# Sequence changes in a minibinder against a DUF302 domain-containing protein

The target is a DUF302 domain-containing protein from the PVC group.

Target sequence: MPTQLTAEDARQSLNAHVAAKGAEVFDKYGPHIGWKELQQILKDDDCVRYPCEIVFDSTRLQPGELANPVPKGAQPGDGFTMFVHPLFMTQLAQVPAVVLYQLVLVNYGVFASADDAETYGAAALGLSKDEYYARLCSLADELASCGCA

Starting binder sequence: MKLEDIIKKWFNENFTKSELLDALKVFEKEMKEAWEKAKSADEVKKVSKKIIDKNMEKIKKSGLSEEIKKAAQIYLLIYDDELRAFIKEYEEEQ

Structure prediction before any mutation:
Amino acid sequence: MPTQLTAEDARQSLNAHVAAKGAEVFDKYGPHIGWKELQQILKDDDCVRYPCEIVFDSTRLQPGELANPVPKGAQPGDGFTMFVHPLFMTQLAQVPAVVLYQLVLVNYGVFASADDAETYGAAALGLSKDEYYARLCSLADELASCGCA
Amino acid sequence: MKLEDIIKKWFNENFTKSELLDALKVFEKEMKEAWEKAKSADEVKKVSKKIIDKNMEKIKKSGLSEEIKKAAQIYLLIYDDELRAFIKEYEEEQ
């Protein structure tokens, strides 16, 4: 069926697209995506539209934020720094779940919803959306229990 | 191409000339000329991405409705991903 050019049809098409892209990540790098596989994913131009490097630093994160991609320059082609909370420096195995969620923002910017990010990350890790969301919530709870409060 | 087909369907023959339709024709011509001149798959990838990013900004700055801008930009991003996959498969067959 041909895709119509309405915003709702485009949003649905984007969600289906990111599900497929996530499944491709799982097929290529899964079933066990750890720190090493994540480094390969970030260099794979089939997975990321723009260069992206991870920095463990909370100064560019809001309270409770697990990670946030920040543009290096005025153009998306200048790449992104993916700021990841320093708590995860001692839990590198958890970083793929946190970063894969954010890659949707790197690739699709303001057009991607939280649902798109959940769809992509779940597919990439071979999880249901409920399982992926629960993992992200668990990591956020862990961050909250470890911080200044 | 999927993007061209999607845009043409939205702007079928009953929607006369529009800024988006004219931009599609320019985009298609730019892509064809760039591919004809490119000497490697890497060069095709680089120039195609540049042309797509240029047209993303053109749509963003246009006088089109926000609804049309959003839809068109989403489809360009999807097209960019599919194009990169297509180029990679072509490269592997060489």

All structures and effects on binding described here are computed predictions, not measurements.

## Trial 1: Ile74Glu

Ile74Glu ranks far lower than the starting binder, which remains the working design. Ile74, in binder helix 4, rests against the target's Ala10, Leu14 and Phe111. With glutamate there, the binder cannot be placed reliably, probably because this nonpolar patch offers nothing to offset a buried charge.

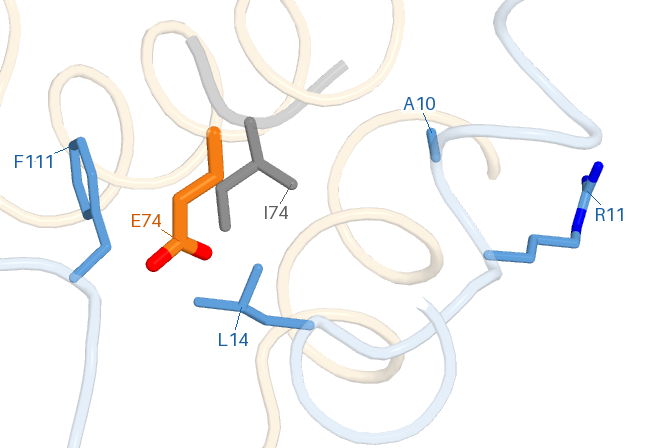
Ile74Glu, with the old side chain in gray, the new one in orange, and target Ala10, Arg11, Leu14 and Phe111 in blue. In every panel, a dashed line is a polar contact in that particular model; only those that persist from model to model count as bonds in the text.

## Trial 2: Phe11Asn

Phe11Asn gives a poorer predicted binder and is dropped. From a binder loop, Phe11 leans on target Leu5, whereas the smaller, polar asparagine makes no lasting contact. Losing this hydrophobic pairing is the likely cost.

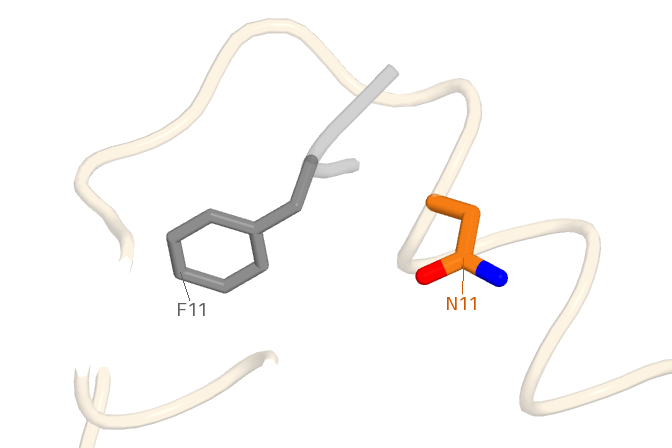
Phe11Asn, with the old binder laid onto the new pose and no target residue close enough to draw.

## Trial 3: Asp80His and Lys88Ser

Together, Asp80His and Lys88Ser rank higher, and both enter the working design. In helix 4, Asp80's salt bridge to target Arg49 becomes a hydrogen bond from histidine. Lys88's salt bridge to target Asp46 likewise becomes a hydrogen bond from serine, and a positive charge near target Lys28 disappears. Relieving that repulsion while keeping both partners may help, but neither change is tested alone.

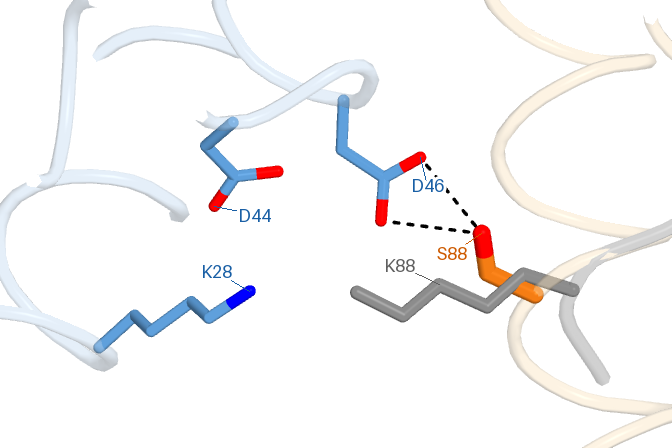
Lys88Ser beside target Lys28, Asp44 and Asp46.

## Trial 4: Lys45Pro

Lys45Pro is predicted to be very harmful and is discarded. In the working design, Lys45 only grazes target Asp45, and proline has no stable contact. So small a loss hardly explains the result; more plausibly, proline, which lacks a backbone amide hydrogen, disrupts binder helix 3.

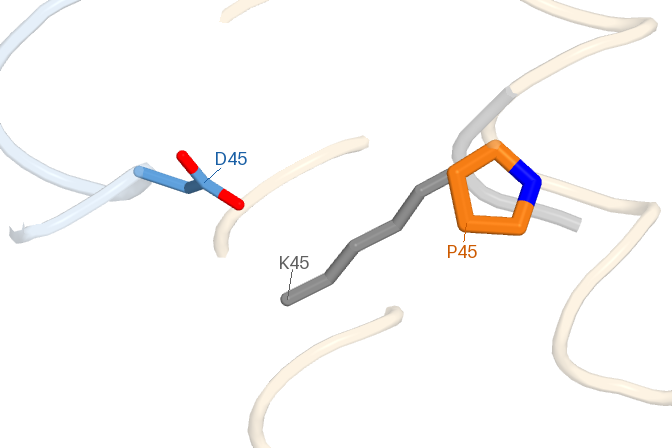
Lys45Pro near target Asp45.

## Trial 5: Asp81Pro

With Asp81Pro, the binder ranks far lower, so aspartate stays. Asp81, in helix 4, lies against and hydrogen-bonds to target His17 and Tyr108, and forms a salt bridge with target Arg49. The variant has no dependable binding arrangement. Proline cannot supply these polar interactions and may also bend the helix.

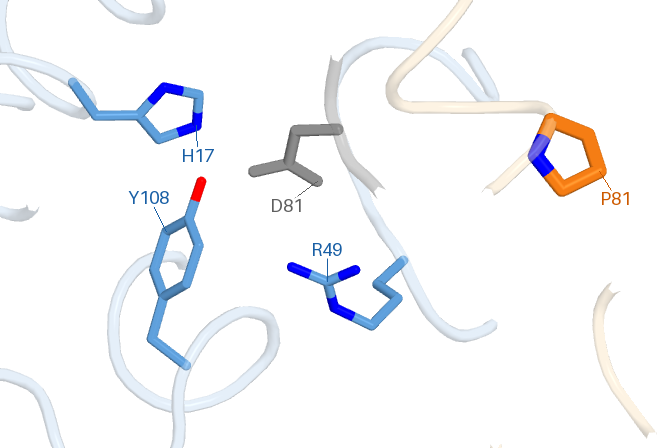
Asp81Pro laid onto the earlier design's pose, with target His17, Arg49 and Tyr108.

## Trial 6: Arg84Asn

Arg84Asn makes a better predicted binder and is carried forward. Arg84, in helix 4, hydrogen-bonds to the backbone of target Asp45 but presses against target Arg49, another positive residue. Asparagine only brushes target Asp45 and Asp46. Elsewhere, binder Lys45 gains a salt bridge to target Asp46, although binder Asp42 now approaches the like-charged target Asp45. Separating the two positive charges and adding the bridge appear to outweigh these costs.

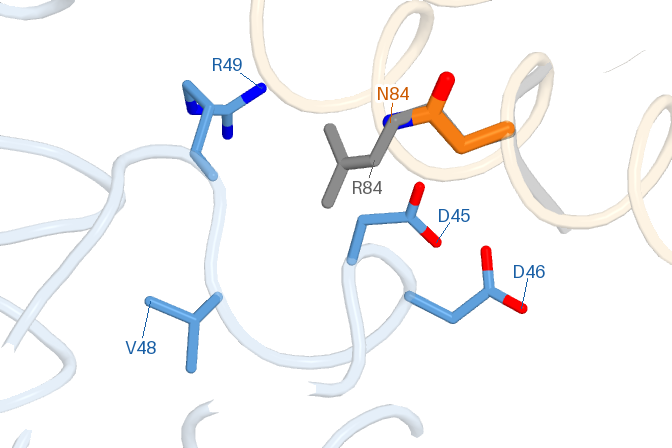
Arg84Asn among target Asp45, Asp46, Val48 and Arg49.

## Trial 7: Asn14Asp and Ile78Val

The pair Asn14Asp and Ile78Val ranks much lower and is not kept. Binder loop position 14 has no consistent target contact before or after. In helix 4, Ile78 touches target Ser13, Leu14 and His17, while the shorter valine reaches only His17. The binder shifts, and its Tyr75 loses both its packing against target Leu5 and its hydrogen bond to Ser13. Poorer filling at position 78 is a plausible cause, though the new charge at 14 may contribute.

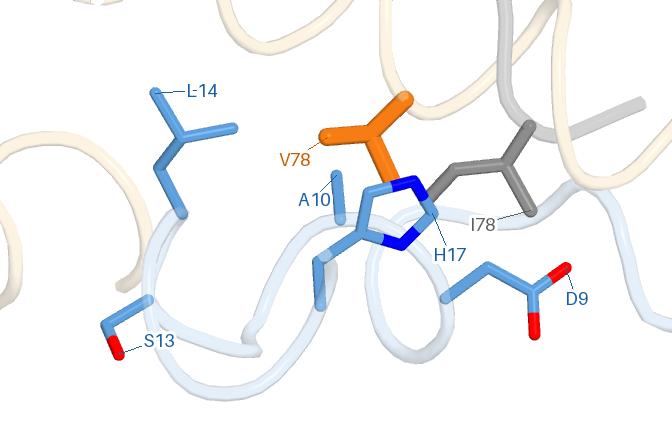
Ile78Val with target Asp9, Ala10, Ser13, Leu14 and His17.

## Trial 8: Ile68Val

Ile68Val is predicted to be harmless but brings no gain, so the working design is unchanged. Although position 68 belongs to helix 4, neither residue holds a target contact, which may be why trimming a methyl group is tolerated.

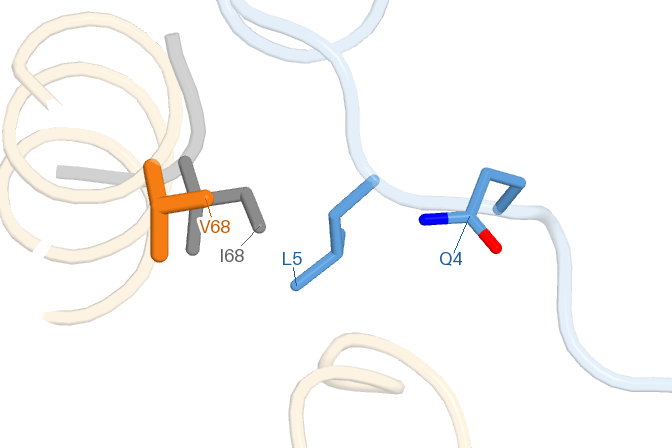
Ile68Val near target Gln4 and Leu5.

## Trial 9: Phe15Asp, Asp53Thr, His80Tyr and Ser88Asp

Combining Phe15Asp, Asp53Thr, His80Tyr and Ser88Asp yields a much poorer predicted binder, and all are dropped. Beforehand, binder Asp53 (helix 3), His80 and Ser88 hydrogen-bond to target Tyr50, Arg49 and Asp46, respectively, while loop residue Phe15 has no regular target partner. Afterward, the modelled complex is too uncertain to interpret. Asp88 might repel target Asp46, but the effect cannot be assigned to one change.

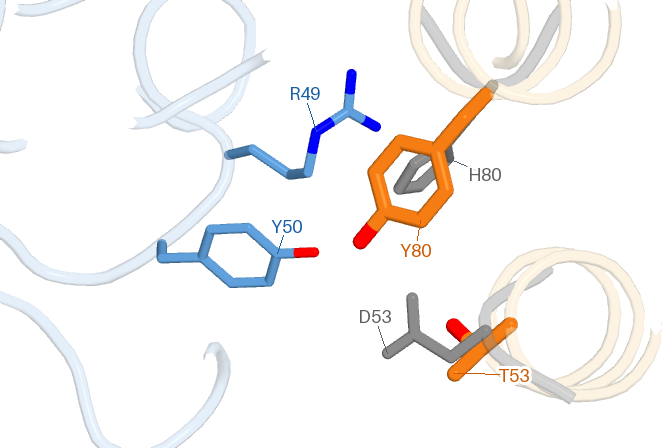
His80Tyr and Asp53Thr with target Arg49 and Tyr50.

## Trial 10: Lys49Leu, Glu57Lys, Lys70Ile and Leu76Thr

Lys49Leu, Glu57Lys, Lys70Ile and Leu76Thr are predicted to be helpful as a group, and all join the working design. In helix 3, Leu49 gives up lysine's hydrogen bond to the backbone of target Arg49 but lies against that residue and still touches target Tyr50. Lys57 hydrogen-bonds to target Gln75, where glutamate had no steady partner.

In helix 4, Ile70 replaces a positive charge near target Arg11 with packing against target Ala7 and Phe111, which seems better suited to that surface. Position 76 remains without a persistent contact, and binder Asn84 gains a hydrogen bond to the backbone of target Asp45. The individual contributions are unresolved.

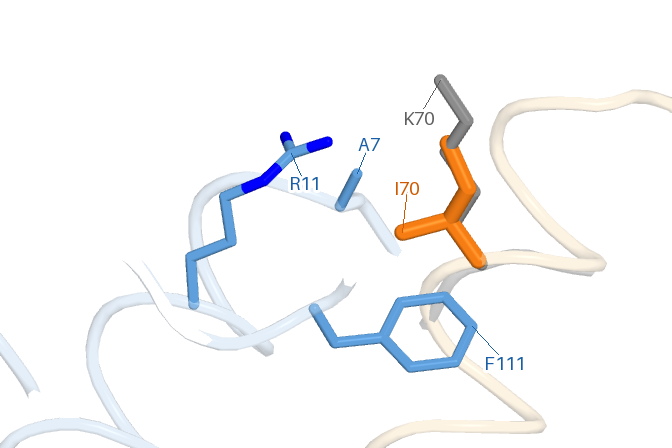
Lys70Ile beside target Ala7, Arg11 and Phe111.

## Trial 11: Met1Ser

Met1Ser leaves the ranking about the same and is not adopted. Neither residue at the binder's N terminus engages the target steadily, consistent with a neutral result.

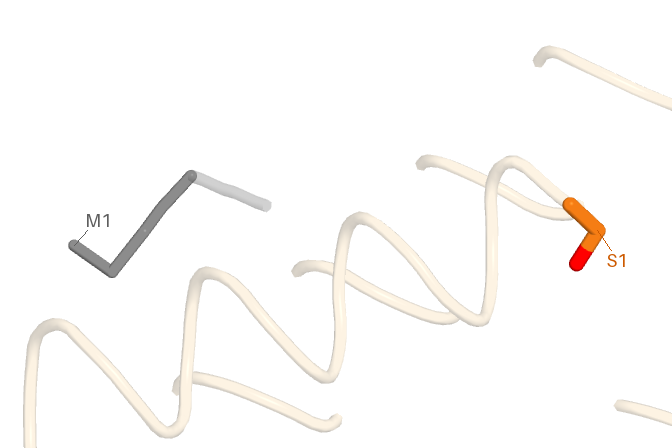
Met1Ser, with the old binder laid onto the new pose and no target residue within drawing range.

## Trial 12: Lys57Arg and Asp81Tyr

A variant carrying Lys57Arg and Asp81Tyr ranks far lower and is set aside. Arg57 preserves the hydrogen bond to target Gln75. Tyr81 spreads across target His17, Lys21, Asp46, Arg49 and Tyr108, but lacks aspartate's hydrogen bonds and salt bridge. Binder Lys45 also loses its bridge to target Asp46, and binder Leu77 its contact with target Arg49. Broader packing seems a poor substitute for the polar network, although Lys57Arg may share in the effect.

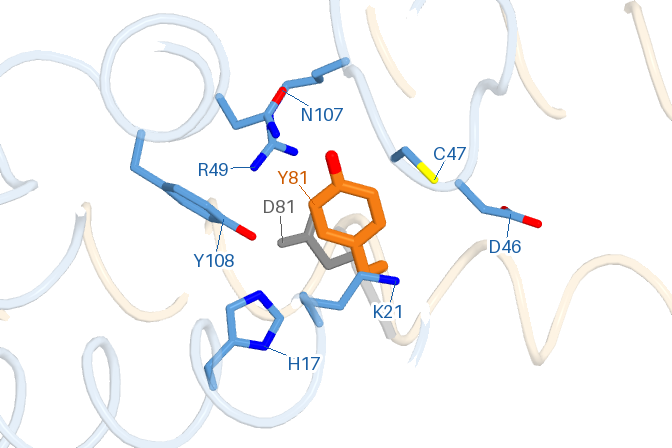
Asp81Tyr among target residues including His17, Lys21, Asp46, Arg49 and Tyr108.

## Trial 13: Phe15Leu, Met56Ile, Glu67Phe and Ala71Lys

The set Phe15Leu, Met56Ile, Glu67Phe and Ala71Lys is predicted to be strongly harmful, and none is retained. In the working design, Phe15 and helix 3 residue Met56 lightly touch target Leu5 and Phe111, respectively. In helix 4, Glu67 rests on target Thr6 and Ala7 and hydrogen-bonds to the latter's backbone, while Ala71 skims target Thr6, Ala7 and Ala10. No trustworthy placement emerges for the variant. Crowding by Lys71 and loss of the Glu67 hydrogen bond are possible causes.

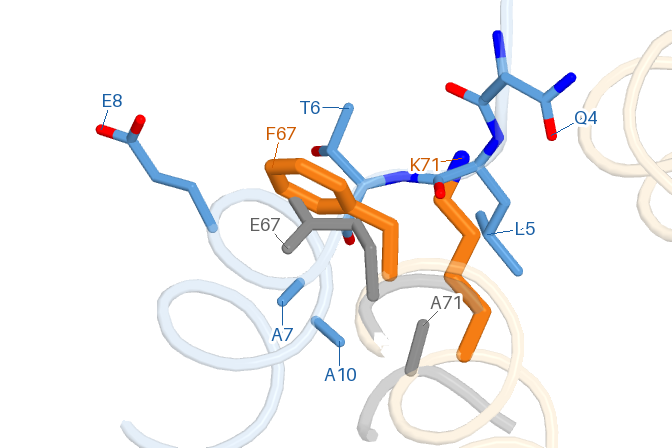
Glu67Phe and Ala71Lys laid onto the earlier design's pose, with target residues including Leu5, Thr6, Ala7 and Ala10.

## Trial 14: Asn14Phe and Ala85Glu

Asn14Phe with Ala85Glu produces a far poorer predicted binder, so the working design stands. Binder Asn14 now sits against target Thr3, and Ala85 in helix 4 just reaches target Asp46; neither replacement keeps a firm contact. Binder Lys45 loses its packing with target Asp45 and its bridge to Asp46. New hydrogen bonds, from binder Leu77's backbone to target Arg49 and from binder Asn84 to both aspartates, do not compensate. Glu85 may be unwelcome near this acidic loop, but the mixed contacts do not explain so large a drop.

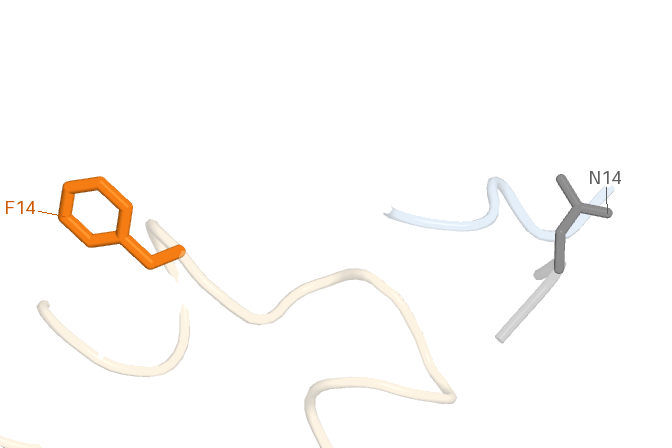
Asn14Phe, with the old binder laid onto the new pose and no target residue near enough to show.

## Trial 15: Lys32Phe

Lys32Phe ranks about level with the working design and is not taken up. This helix 2 position has no sustained target contact in either form. Binder Asp42 no longer sits close to target Asp45, without evident benefit.

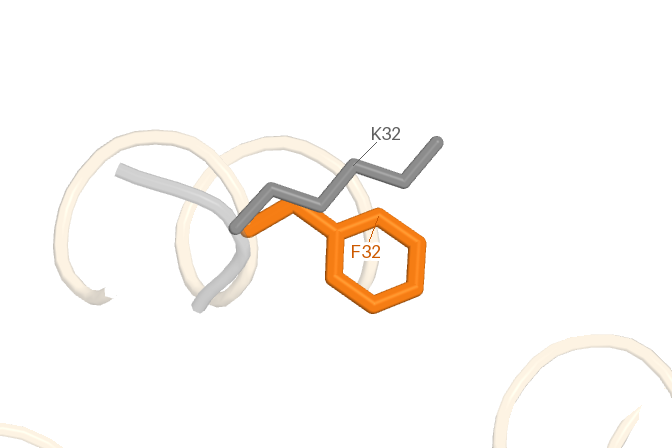
Lys32Phe, with no target residue close enough to draw.

## Trial 16: Asp81Tyr

Asp81Tyr alone ranks far lower and is rejected. The hydrogen bonds to target His17 and Tyr108 and the salt bridge to target Arg49 vanish, leaving tyrosine against Arg49 only. The binder shifts, and its Lys45 loses hold of target Asp45 and Asp46. The change is thus predicted to be harmful even without Lys57Arg, suggesting that this site suits a compact carboxylate.

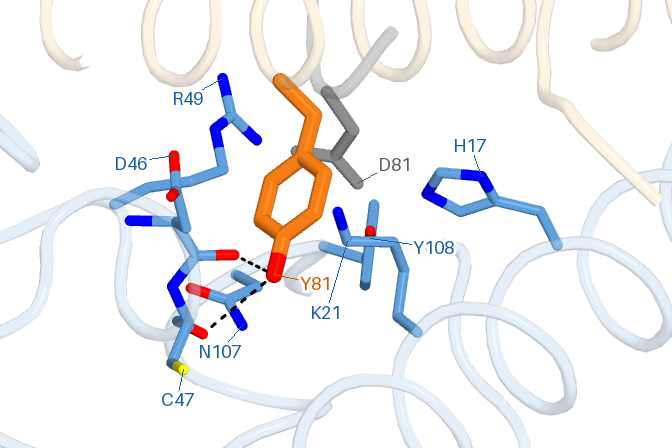
Asp81Tyr with target residues including His17, Asp46, Arg49 and Tyr108.

## The final design

The best design overall ranks far higher than the start and has a confidently predicted interface. It carries Lys49Leu, Glu57Lys, Lys70Ile, Leu76Thr, Asp80His, Arg84Asn and Lys88Ser.

Final binder sequence: MKLEDIIKKWFNENFTKSELLDALKVFEKEMKEAWEKAKSADEVKKVSLKIIDKNMKKIKKSGLSEEIKIAAQIYTLIYHDELNAFISEYEEEQ

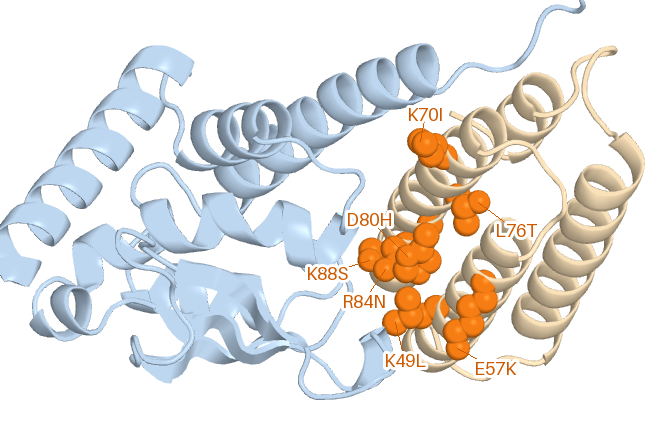
The final complex, with the target in pale blue, the binder in pale orange and side chains that differ from the start as orange spheres.

## What the predictions favor

Binder helix 4 carries most of the interface. The predictions favor hydrophobic side chains (Ile70, Ile74, Tyr75, Leu77 and Ile78) across the target surface around Leu5, Ala7, Ala10, Leu14 and Phe111. Beside these, they favor aspartate at binder position 81, joining target His17, Arg49 and Tyr108.

Along the target loop from Asp45 to Arg49, they favor the polar, largely uncharged binder residues His80, Asn84 and Ser88. Helix 3 adds Lys45 for the target's aspartates, Leu49 and Asp53 for its Tyr50, and Lys57 for its Gln75. Of the retained changes, only Arg84Asn is tested alone.

The predictions argue against a negative charge at binder position 74, proline at 45 or 81, tyrosine at 81, and a small polar residue in place of Phe11. More tentatively, since the evidence comes from combined changes, they discourage shortening Ile78, enlarging Ala71, and placing like charges near target Arg11, Lys28 or Asp46.